The target is an anaerobic ribonucleoside-triphosphate reductase-activating protein from Bacillota, or possibly one domain of it. The site is made mostly of loops, with a few strand residues and a short piece of helix, and it offers a mix of hydrophobic side chains, charges and exposed backbone.

Target sequence: MKYAQIRHYDISNGLGIRTSVFFTGCTHNCYNCFNKEYQDFSYGKEFTQKEIDLIIKYIKEDEVSGLTLLGGEPLQQNVDEMCNFLSQVRKASDDVNKKIWIYSGYTYEEILEDSEKTKIISYCDILVDGRYVEILKNLRLKFRGSTNQRIIDIQQSLKMGKIIDISDYI

The binder is an antibody Fv, which started as: VH: EVQLVQSGAEVKKPGASVKVSCKASGYTLTDYVTHWVRQAPGQGLEWIGGIDPQFNLQFYRRKFQGRVTMTADTSTSTVYMELSSLRSEDTAVYYCARSTAVDLYLDYWGQGTLVTVSS VL: DVQVTQSPSSLSASVGDRVTITCRSSESLYSFNGKNELSWYLHKPGKAPQLLIYEASNLASGVPDRFSGSGSGTDFTLTISSLQPEDFATYYCQQGVDAFLTFGQGTKVEIK

A model of the two together, with the target as the first chain:
Amino acid sequence: MKYAQIRHYDISNGLGIRTSVFFTGCTHNCYNCFNKEYQDFSYGKEFTQKEIDLIIKYIKEDEVSGLTLLGGEPLQQNVDEMCNFLSQVRKASDDVNKKIWIYSGYTYEEILEDSEKTKIISYCDILVDGRYVEILKNLRLKFRGSTNQRIIDIQQSLKMGKIIDISDYI
Amino acid sequence: EVQLVQSGAEVKKPGASVKVSCKASGYTLTDYVTHWVRQAPGQGLEWIGGIDPQFNLQFYRRKFQGRVTMTADTSTSTVYMELSSLRSEDTAVYYCARSTAVDLYLDYWGQGTLVTVSS
Amino acid sequence: DVQVTQSPSSLSASVGDRVTITCRSSESLYSFNGKNELSWYLHKPGKAPQLLIYEASNLASGVPDRFSGSGSGTDFTLTISSLQPEDFATYYCQQGVDAFLTFGQGTKVEIK
């Protein structure tokens, strides 16, 4: 899998200061996509163990509250490579305060229909789901671009067998 | 009309603390990040840190970590920066300025507060 | 940390001159939003800094159109097409690609 950017100190894509990873490749074809270059699976740099080690170093800093996965579509990446990455992150930083956020153009319902996507999000804490929809744009939304998107507690949603939408509590 | 109004000049001795206020008007304080920037005599602009009052999130340049504290009082639309263990090299004009969390450029600035540290 | 370096550190110019100041970043300032996170400020002694250019090339509100910004990635330029008496000041570039902002060293523009 490839990435366009690793942002060490990001304050716009999740609670607190986060290290954010912008993967490349997306087939959603959203109208007025913010990052059209990130739709190309061949764009960017190879994501290797070197990047994994660097990200782990960053998220271990006291200033950094956790990791955010976004860019193109994180759930269209190779499942084995993504799970290898996330398992190492969890092992190295299994601190209840180091949360993993994931952005996806898929809805939670769509994700649960796919065992590979479900496996990926099972490593994560917070999902921002849904495609950006220009006509539903709302600039006052926290961590979301349009009103159709939700902020979901993944672990509670999986445990309870229903969507735990926390959008209004953020 | 967006405005940032800072507290008046301060004279302090080495080892003391100073607390500078920045009162915001014409906008909602919690919609913006407030930054602190200083300029020592003959020097350029130096970013100290910022506060996002929406999430009670502070982030400081490592050089100032442990000596600086930024707080916000949303009921008075005021941000504070406290700098402790003052040294003569902390003599500077201190500015507050704002950005959004997404777009990190400083569109409005306070008038500046001169802090003089002398024995 | 992302560092930005300005050139020159100072210059002397006359009213009506074209002035060019460069800013070079240690890392790309191109962000996930498709924007270059570089801004330019004007600073006079005893005054607050004033935003001139944001996102590399966008003119801030109320700033005269003799100011322009250009560049992308790591190399950026501020241009004053015809220097006016009020433009004698120190100019700073600033990166905002992450939350830990950095300023260039400044460029002092002096009357010749």
């Amino acid at each position: 899998m490839k990435y366009a950017q690793i942002r060490h100190y990001d304050i716009s894509n999740g609670l607190g200061i986060r290290t954010s990873v912008f993967f490349t490749g997306c087939t959603h074809n959203c109208y007025n996509c913010f990052n059209k270059e990130y739709q190309d699976f061949s764009y960017g740099k190879e994501f290797t163990q070197k990047e994994i080690d660097l990200i782990i170093k960053y998220i271990k800093e006291d200033e950094v509250s956790g990791l955010t996965l976004l860019g193109g579509e994180p759930l269209q990446q190779n499942v084995d490579e993504m799970c290898n990455f996330l398992s190492q992150v969890r092992k190295a930083s299994d601190d209840v305060n180091k949360k993993i956020w994931i952005y996806s153009g898929y809805t939670y319902e769509e994700i649960l229909e796919d065992s590979e996507k479900t496996k990926i999000i099972s490593y994560c804490d917070i999902l921002v789901d849904g495609r950006y929809v220009e006509i539903l744009k709302n600039l006052r939304l926290k961590f979301r671009g349009s009103t159709n998107q939700r902020i979901i507690d993944i672990q509670q949603s999986l445990k309870m067998g229903k969507i735990i939408d926390i959008s209004d509590y953020i | 009309e967006v405005q940032l109004v800072q507290s008046g000049a301060e004279v302090k001795k080495p080892g003391a603390s100073v607390k500078v206020s920045c009162k915001a008007s014409g906008y909602t304080l919690t919609d913006y990040v407030t930054h602190w920037v200083r300029q020592a005599p003959g020097q350029g602009l130096e970013w100290i840190g910022g506060i996002d009052p929406q999430f009670n999130l502070q982030f400081y340049r490592r050089k100032f970590q442990g000596r600086v504290t930024m707080t916000a009082d949303t009921s008075t639309s005021t941000v504070y920066m406290e700098l402790s263990s003052l040294r003569s090299e902390d003599t500077a004009v201190y500015y507050c300025a704002r950005s959004t969390a997404v777009d990190l450029y400083l569109d409005y600035w306070g008038q500046g507060t001169l802090v003089t540290v002398s024995s | 940390d992302v560092q930005v370096t300005q050139s020159p550190s100072s210059l002397s110019a006359s009213v009506g001159d074209r002035v060019t100041i460069t800013c070079r970043s240690s890392e790309s300032l191109y962000s996930f939003n498709g924007k270059n996170e570089l801004s330019w400020y004007l600073h006079k002694p005893g005054k607050a800094p004033q935003l001139l250019i944001y996102e590399a090339s966008n003119l801030a509100s109320g700033v005269p159109d003799r100011f322009s910004g250009s560049g992308s990635g790591t190399d950026f330029t501020l241009t004053i097409s015809s220097l006016q008496p009020e433009d004698f000041a120190t100019y700073y570039c600033q990166q905002g690609v992450d939350a830990f902002l950095t300023f260039g060293q400044g460029t002092k523009v002096e009357i010749k």

Every structure and binding effect described here was computed, and none was measured. Numbering runs sequentially along each chain and follows no antibody scheme. Each variant was made from, and compared with, the best design at that point, which I call the parent sequence.

Mutating light-chain alanine 99 to methionine made predicted affinity far lower. In the parent sequence, this CDR-L3 alanine formed a backbone-to-backbone hydrogen bond with target Tyr9 and rested against target Ile11. The variant could not be placed reliably on the target, so its contacts are unknown. Where two backbones approach this closely, there may be little room for a long side chain. Alanine stayed.

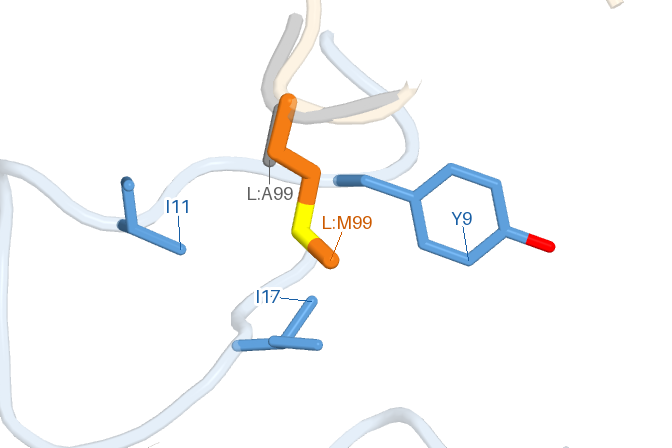
Light-chain alanine 99 to methionine, overlaid on the parent pose near target Tyr9, Ile11 and Ile17, with the old side chain gray, the new one orange and target residues blue. Throughout, dashed lines are the polar contacts of just the one model drawn; the text follows the consensus of the predictions, so the two can differ.

Next door, light-chain aspartate 98 to tryptophan was predicted to be very damaging. Asp98 had lain against target Tyr9, and with tryptophan no dependable binding mode emerged. An aromatic ring can look like a natural partner for a tyrosine, but this mutation also added bulk and removed a charge, either of which could have disturbed CDR-L3. It was not kept.

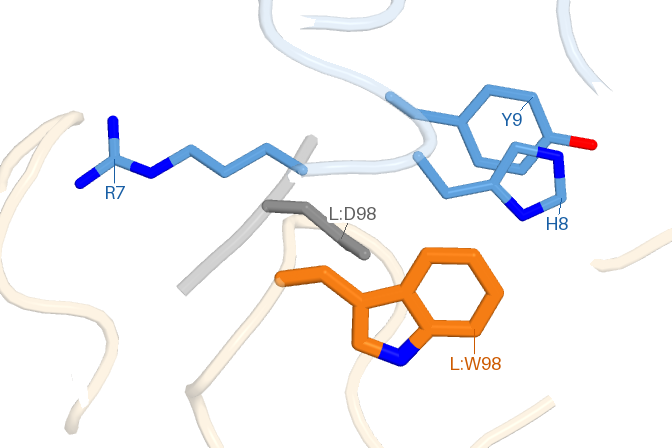
Light-chain aspartate 98 to tryptophan, with target Arg7, His8 and Tyr9.

The variant taking light-chain alanine 99 to phenylalanine was predicted to bind much worse and was dropped. The close fit against target Tyr9 and Ile11 gave way to a complex too uncertain to interpret. Since a rigid ring did as poorly as flexible methionine, size seemed a likelier problem than shape.

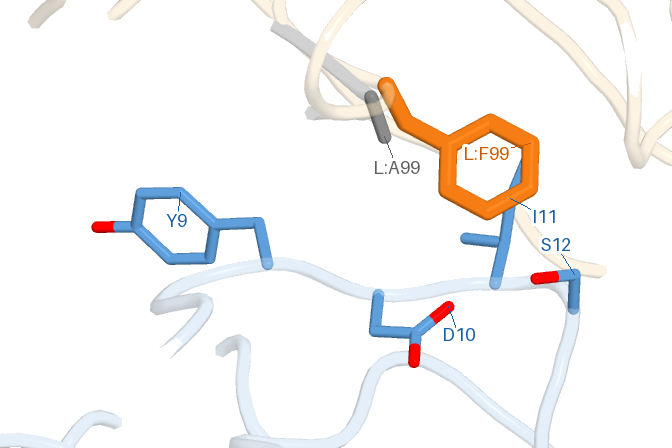
Light-chain alanine 99 to phenylalanine, overlaid on the parent pose beside target Tyr9, Asp10, Ile11 and Ser12.

In CDR-L1, light-chain phenylalanine 32 to isoleucine was expected to hurt binding. Phe32 had nestled against target Arg7, Phe22 and Tyr38, with backbone hydrogen bonds to target Gln5 and Asn35. The isoleucine variant had no trustworthy placement. Isoleucine is hydrophobic too, but its shorter, branched side chain probably could not cover the surface that a flat ring did. Phenylalanine was retained.

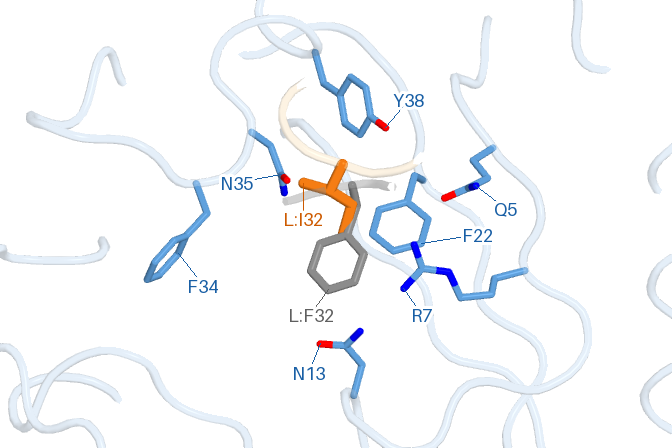
Light-chain phenylalanine 32 to isoleucine, among target residues including Gln5, Arg7, Phe22, Asn35 and Tyr38.

With heavy-chain valine 102 to lysine, in CDR-H3, predicted affinity was higher. Both side chains lay against target Ser12, so the contacts do not explain the gain. Lysine may simply suit a polar setting better than valine, though no new salt bridge appeared. This variant became the parent sequence.

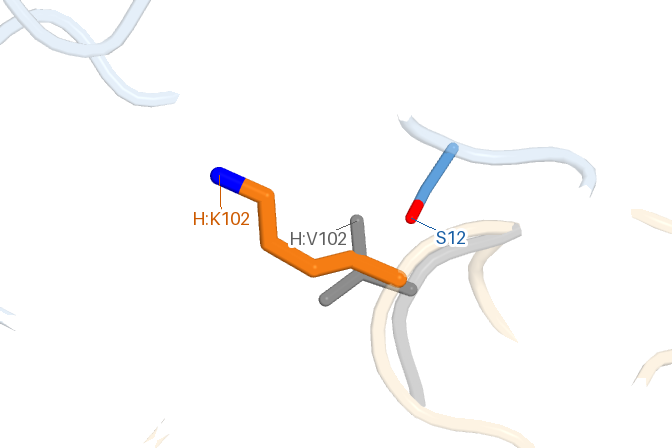
Heavy-chain valine 102 to lysine, beside target Ser12.

On that background, light-chain alanine 99 to valine was expected to hurt badly. The alanine was hydrogen-bonded to the backbone of target Tyr9 and fitted against both Tyr9 and Ile11, whereas valine left the binding mode unresolved. Even this modest enlargement was rejected, which strengthened the inference that the position has space for little beyond a methyl group.

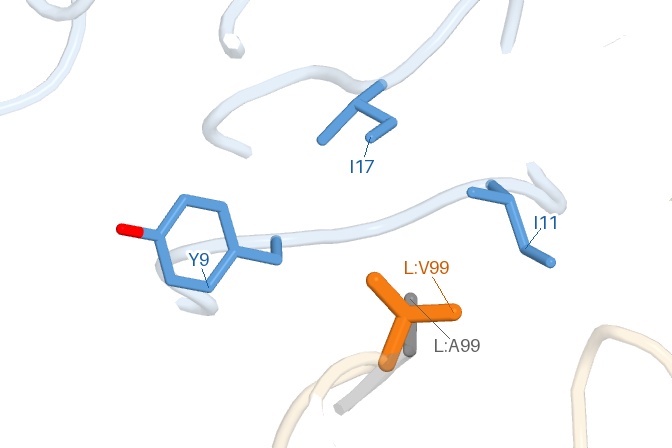
Light-chain alanine 99 to valine, with target Tyr9, Ile11 and Ile17.

Changing light-chain aspartate 98 to leucine gave much lower predicted affinity, and the parent sequence stood. No reliable complex was available to show what became of the contact with target Tyr9. Leucine is much closer to aspartate in size than tryptophan is, so bulk alone was an unlikely explanation. Both replacements removed a carboxylate, which may have supported the loop's shape or the local charge balance.

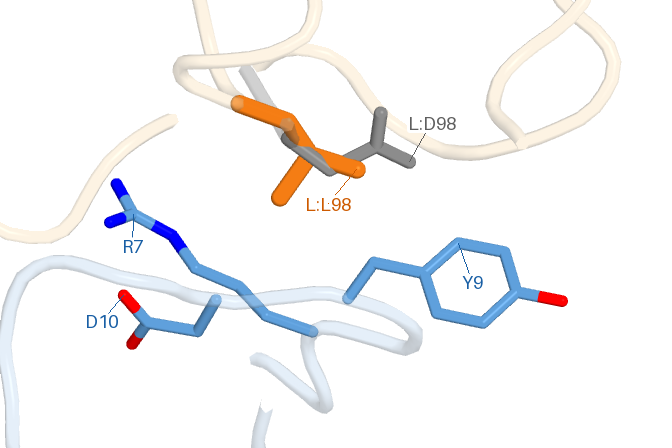
Light-chain aspartate 98 to leucine, with target Arg7, Tyr9 and Asp10.

In CDR-H2, heavy-chain phenylalanine 55 to glutamine was predicted to be highly advantageous. The ring had leaned on target Leu15, Lys142, Phe143 and Ile170. Glutamine kept only the Phe143 contact from that set, but formed hydrogen bonds to the backbone of target Ile11 and Gly16. Loops often leave backbone groups unpaired, and an amide can satisfy them where a phenyl ring cannot, which plausibly outweighed the lost packing.

The interface also adjusted elsewhere. Heavy-chain Gln54 gained a backbone hydrogen bond with target Lys142, and light-chain Phe32 gained packing against target Ala4 and Gly71, while light-chain Tyr30 lost a backbone hydrogen bond with target Gln5. Gln55 joined Lys102 in the heavy chain of the parent sequence.

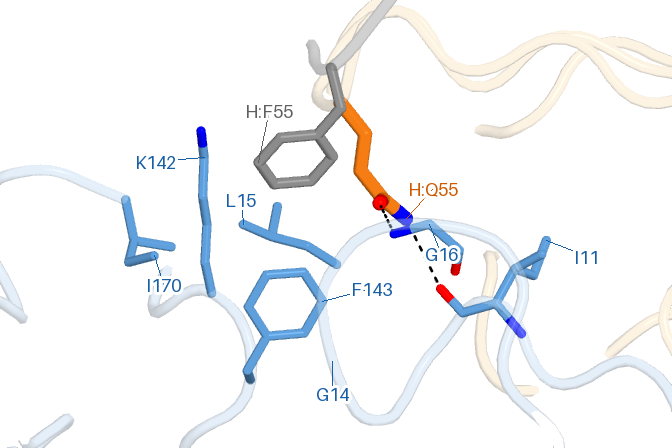
Heavy-chain phenylalanine 55 to glutamine, with target Ile11, Gly14, Leu15, Gly16, Lys142, Phe143 and Ile170.

Light-chain tyrosine 30 to serine, in CDR-L1, was predicted to be tolerated, with essentially no change in binding. The tyrosine had hydrogen-bonded to target Glu37 and rested on target Tyr38, while serine only grazed target Gln5. Light-chain Phe32 picked up a backbone hydrogen bond with target Tyr38. Either that compensated, or the tyrosine's contacts were worth less than they looked. With no clear gain, Tyr30 stayed.

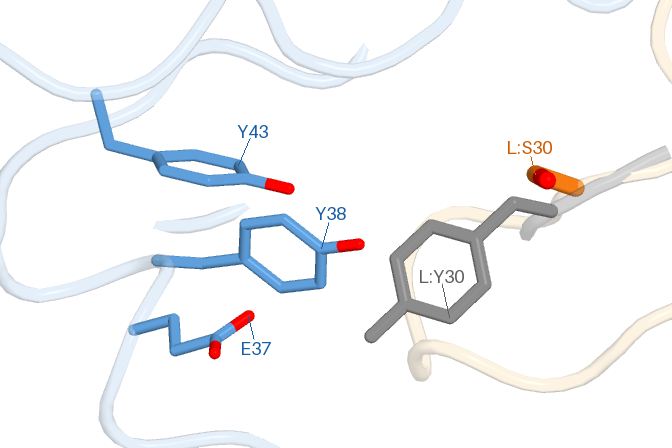
Light-chain tyrosine 30 to serine, near target Glu37, Tyr38 and Tyr43.

A variant changing light-chain asparagine 33 to glutamate was predicted to bind better. This CDR-L1 asparagine had only brushed target Phe34 and Asn35, whereas glutamate formed a salt bridge with target Arg7. Its extra reach and negative charge probably gave an underused position a real partner.

The predicted gain came despite some losses: the salt bridge from heavy-chain Asp31 to target Arg140, the packing of heavy-chain Ala101 against target Ser12, and the backbone hydrogen bond between light-chain Val97 and target Arg7. Glu33 was carried forward with the two heavy-chain mutations.

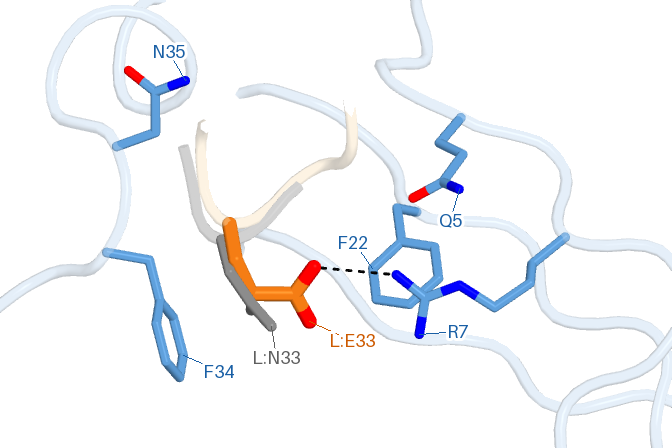
Light-chain asparagine 33 to glutamate, with target Gln5, Arg7, Phe22, Phe34 and Asn35.

Taking light-chain glutamate 33 to isoleucine lowered predicted affinity sharply. The salt bridge to target Arg7 vanished, leaving only faint contact with target Phe34, Asn35 and Tyr38. Light-chain Phe32 traded target Ala4 and Gly71 for Arg7, light-chain Ala99 lost its packing against target Ile11, and light-chain Tyr30 regained its backbone hydrogen bond with target Gln5. Glutamate had now outranked both a neutral polar residue and a hydrophobic one, suggesting that its charge mattered, although the wider rearrangement may have added to the penalty. It remained in place.

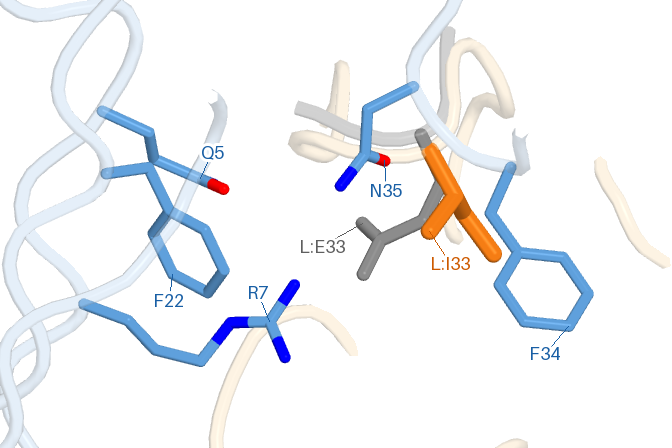
Light-chain glutamate 33 to isoleucine, with target Gln5, Arg7, Phe22, Phe34 and Asn35.

Back in CDR-H2, heavy-chain phenylalanine 59 to glutamine was predicted to be severely damaging and was discarded. Phe59 had covered target Ile11 and Ile17, and without it the antibody's position on the target became uncertain. The contrast with heavy-chain position 55 is useful. There, glutamine found backbone to pair with, while here it presumably faced aliphatic side chains that offered an amide nothing in return for shedding its water.

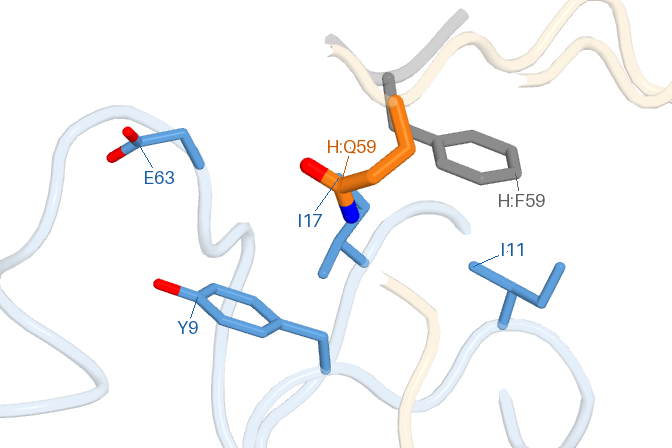
Heavy-chain phenylalanine 59 to glutamine, overlaid on the parent pose near target Tyr9, Ile11, Ile17 and Glu63.

Mutating light-chain valine 97 to tryptophan, in CDR-L3, left predicted affinity about where it was. Valine had scarcely reached target Gln5 and Arg7, while tryptophan pressed against both and made a backbone hydrogen bond with Arg7. Heavy-chain Asp31 regained its salt bridge to target Arg140, and light-chain Ala99 its packing against target Tyr9. However, light-chain Tyr30 lost its hydrogen bond to target Glu37, and target Arg7 switched salt-bridge partners from light-chain Glu33 to the light chain's own Glu37. Gains and losses apparently cancelled, and valine was kept.

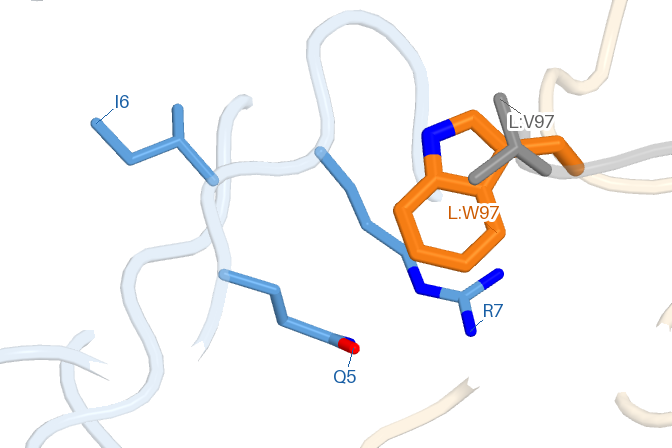
Light-chain valine 97 to tryptophan, beside target Gln5, Ile6 and Arg7.

Heavy-chain aspartate 52 to lysine, a charge reversal in CDR-H2, was expected neither to help nor to hurt. Aspartate had made only slight contact with target Ile11, and lysine reached that residue's backbone with a hydrogen bond. Yet heavy-chain Gln55 lost its own bond to that backbone, and heavy-chain Gln54 lost its backbone bond with target Lys142. In return, heavy-chain Asp31 paired with target Arg140, heavy-chain Ala101 made a backbone hydrogen bond with target Ser12, and light-chain Ala99 settled against target Tyr9. This looked like an exchange of comparable interactions, and the parent sequence was unchanged.

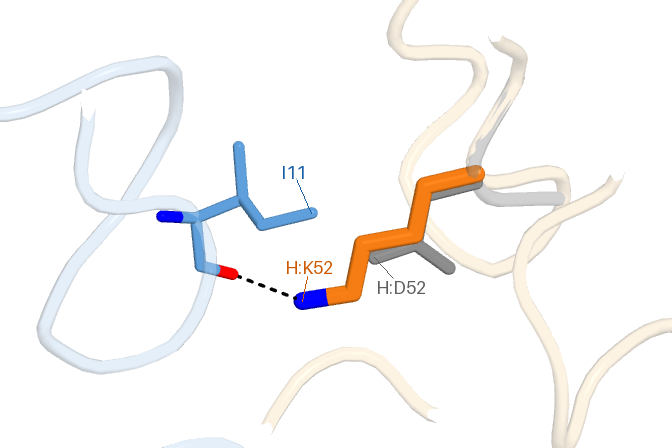
Heavy-chain aspartate 52 to lysine, beside target Ile11.

The best design overall combined heavy-chain valine 102 to lysine, heavy-chain phenylalanine 55 to glutamine and light-chain asparagine 33 to glutamate. It was predicted to bind far better than the starting antibody, and its interface was modelled with confidence.

Final sequence: VH: EVQLVQSGAEVKKPGASVKVSCKASGYTLTDYVTHWVRQAPGQGLEWIGGIDPQQNLQFYRRKFQGRVTMTADTSTSTVYMELSSLRSEDTAVYYCARSTAKDLYLDYWGQGTLVTVSS VL: DVQVTQSPSSLSASVGDRVTITCRSSESLYSFEGKNELSWYLHKPGKAPQLLIYEASNLASGVPDRFSGSGSGTDFTLTISSLQPEDFATYYCQQGVDAFLTFGQGTKVEIK

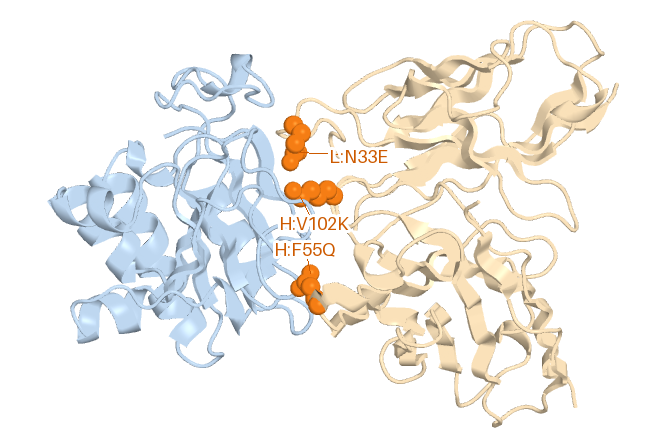
The whole final complex, with the target pale blue, the binder pale orange and the side chains that differ from the start as orange spheres.

For this target, the predictions favor aromatic rings where the surface offers side-chain packing: heavy-chain Phe59 over target Ile11 and Ile17, and light-chain Phe32 among target Phe22, Phe34 and Tyr38. They favor polar partners elsewhere, with heavy-chain Gln55 bonding to the backbone of target Ile11 and Gly16, and light-chain Glu33 pairing with target Arg7. Against target Tyr9 they prefer a small alanine at light-chain 99 and aspartate at light-chain 98. Lysine is preferred to valine at heavy-chain 102, for reasons the contacts leave open.

Light-chain 30 and 97 and heavy-chain 52 appear more forgiving, although only one replacement was tried at each. The predictions argue against enlarging light-chain 99, putting hydrophobic residues in place of the acids at light-chain 33 or 98, and giving up the rings at light-chain 32 or heavy-chain 59.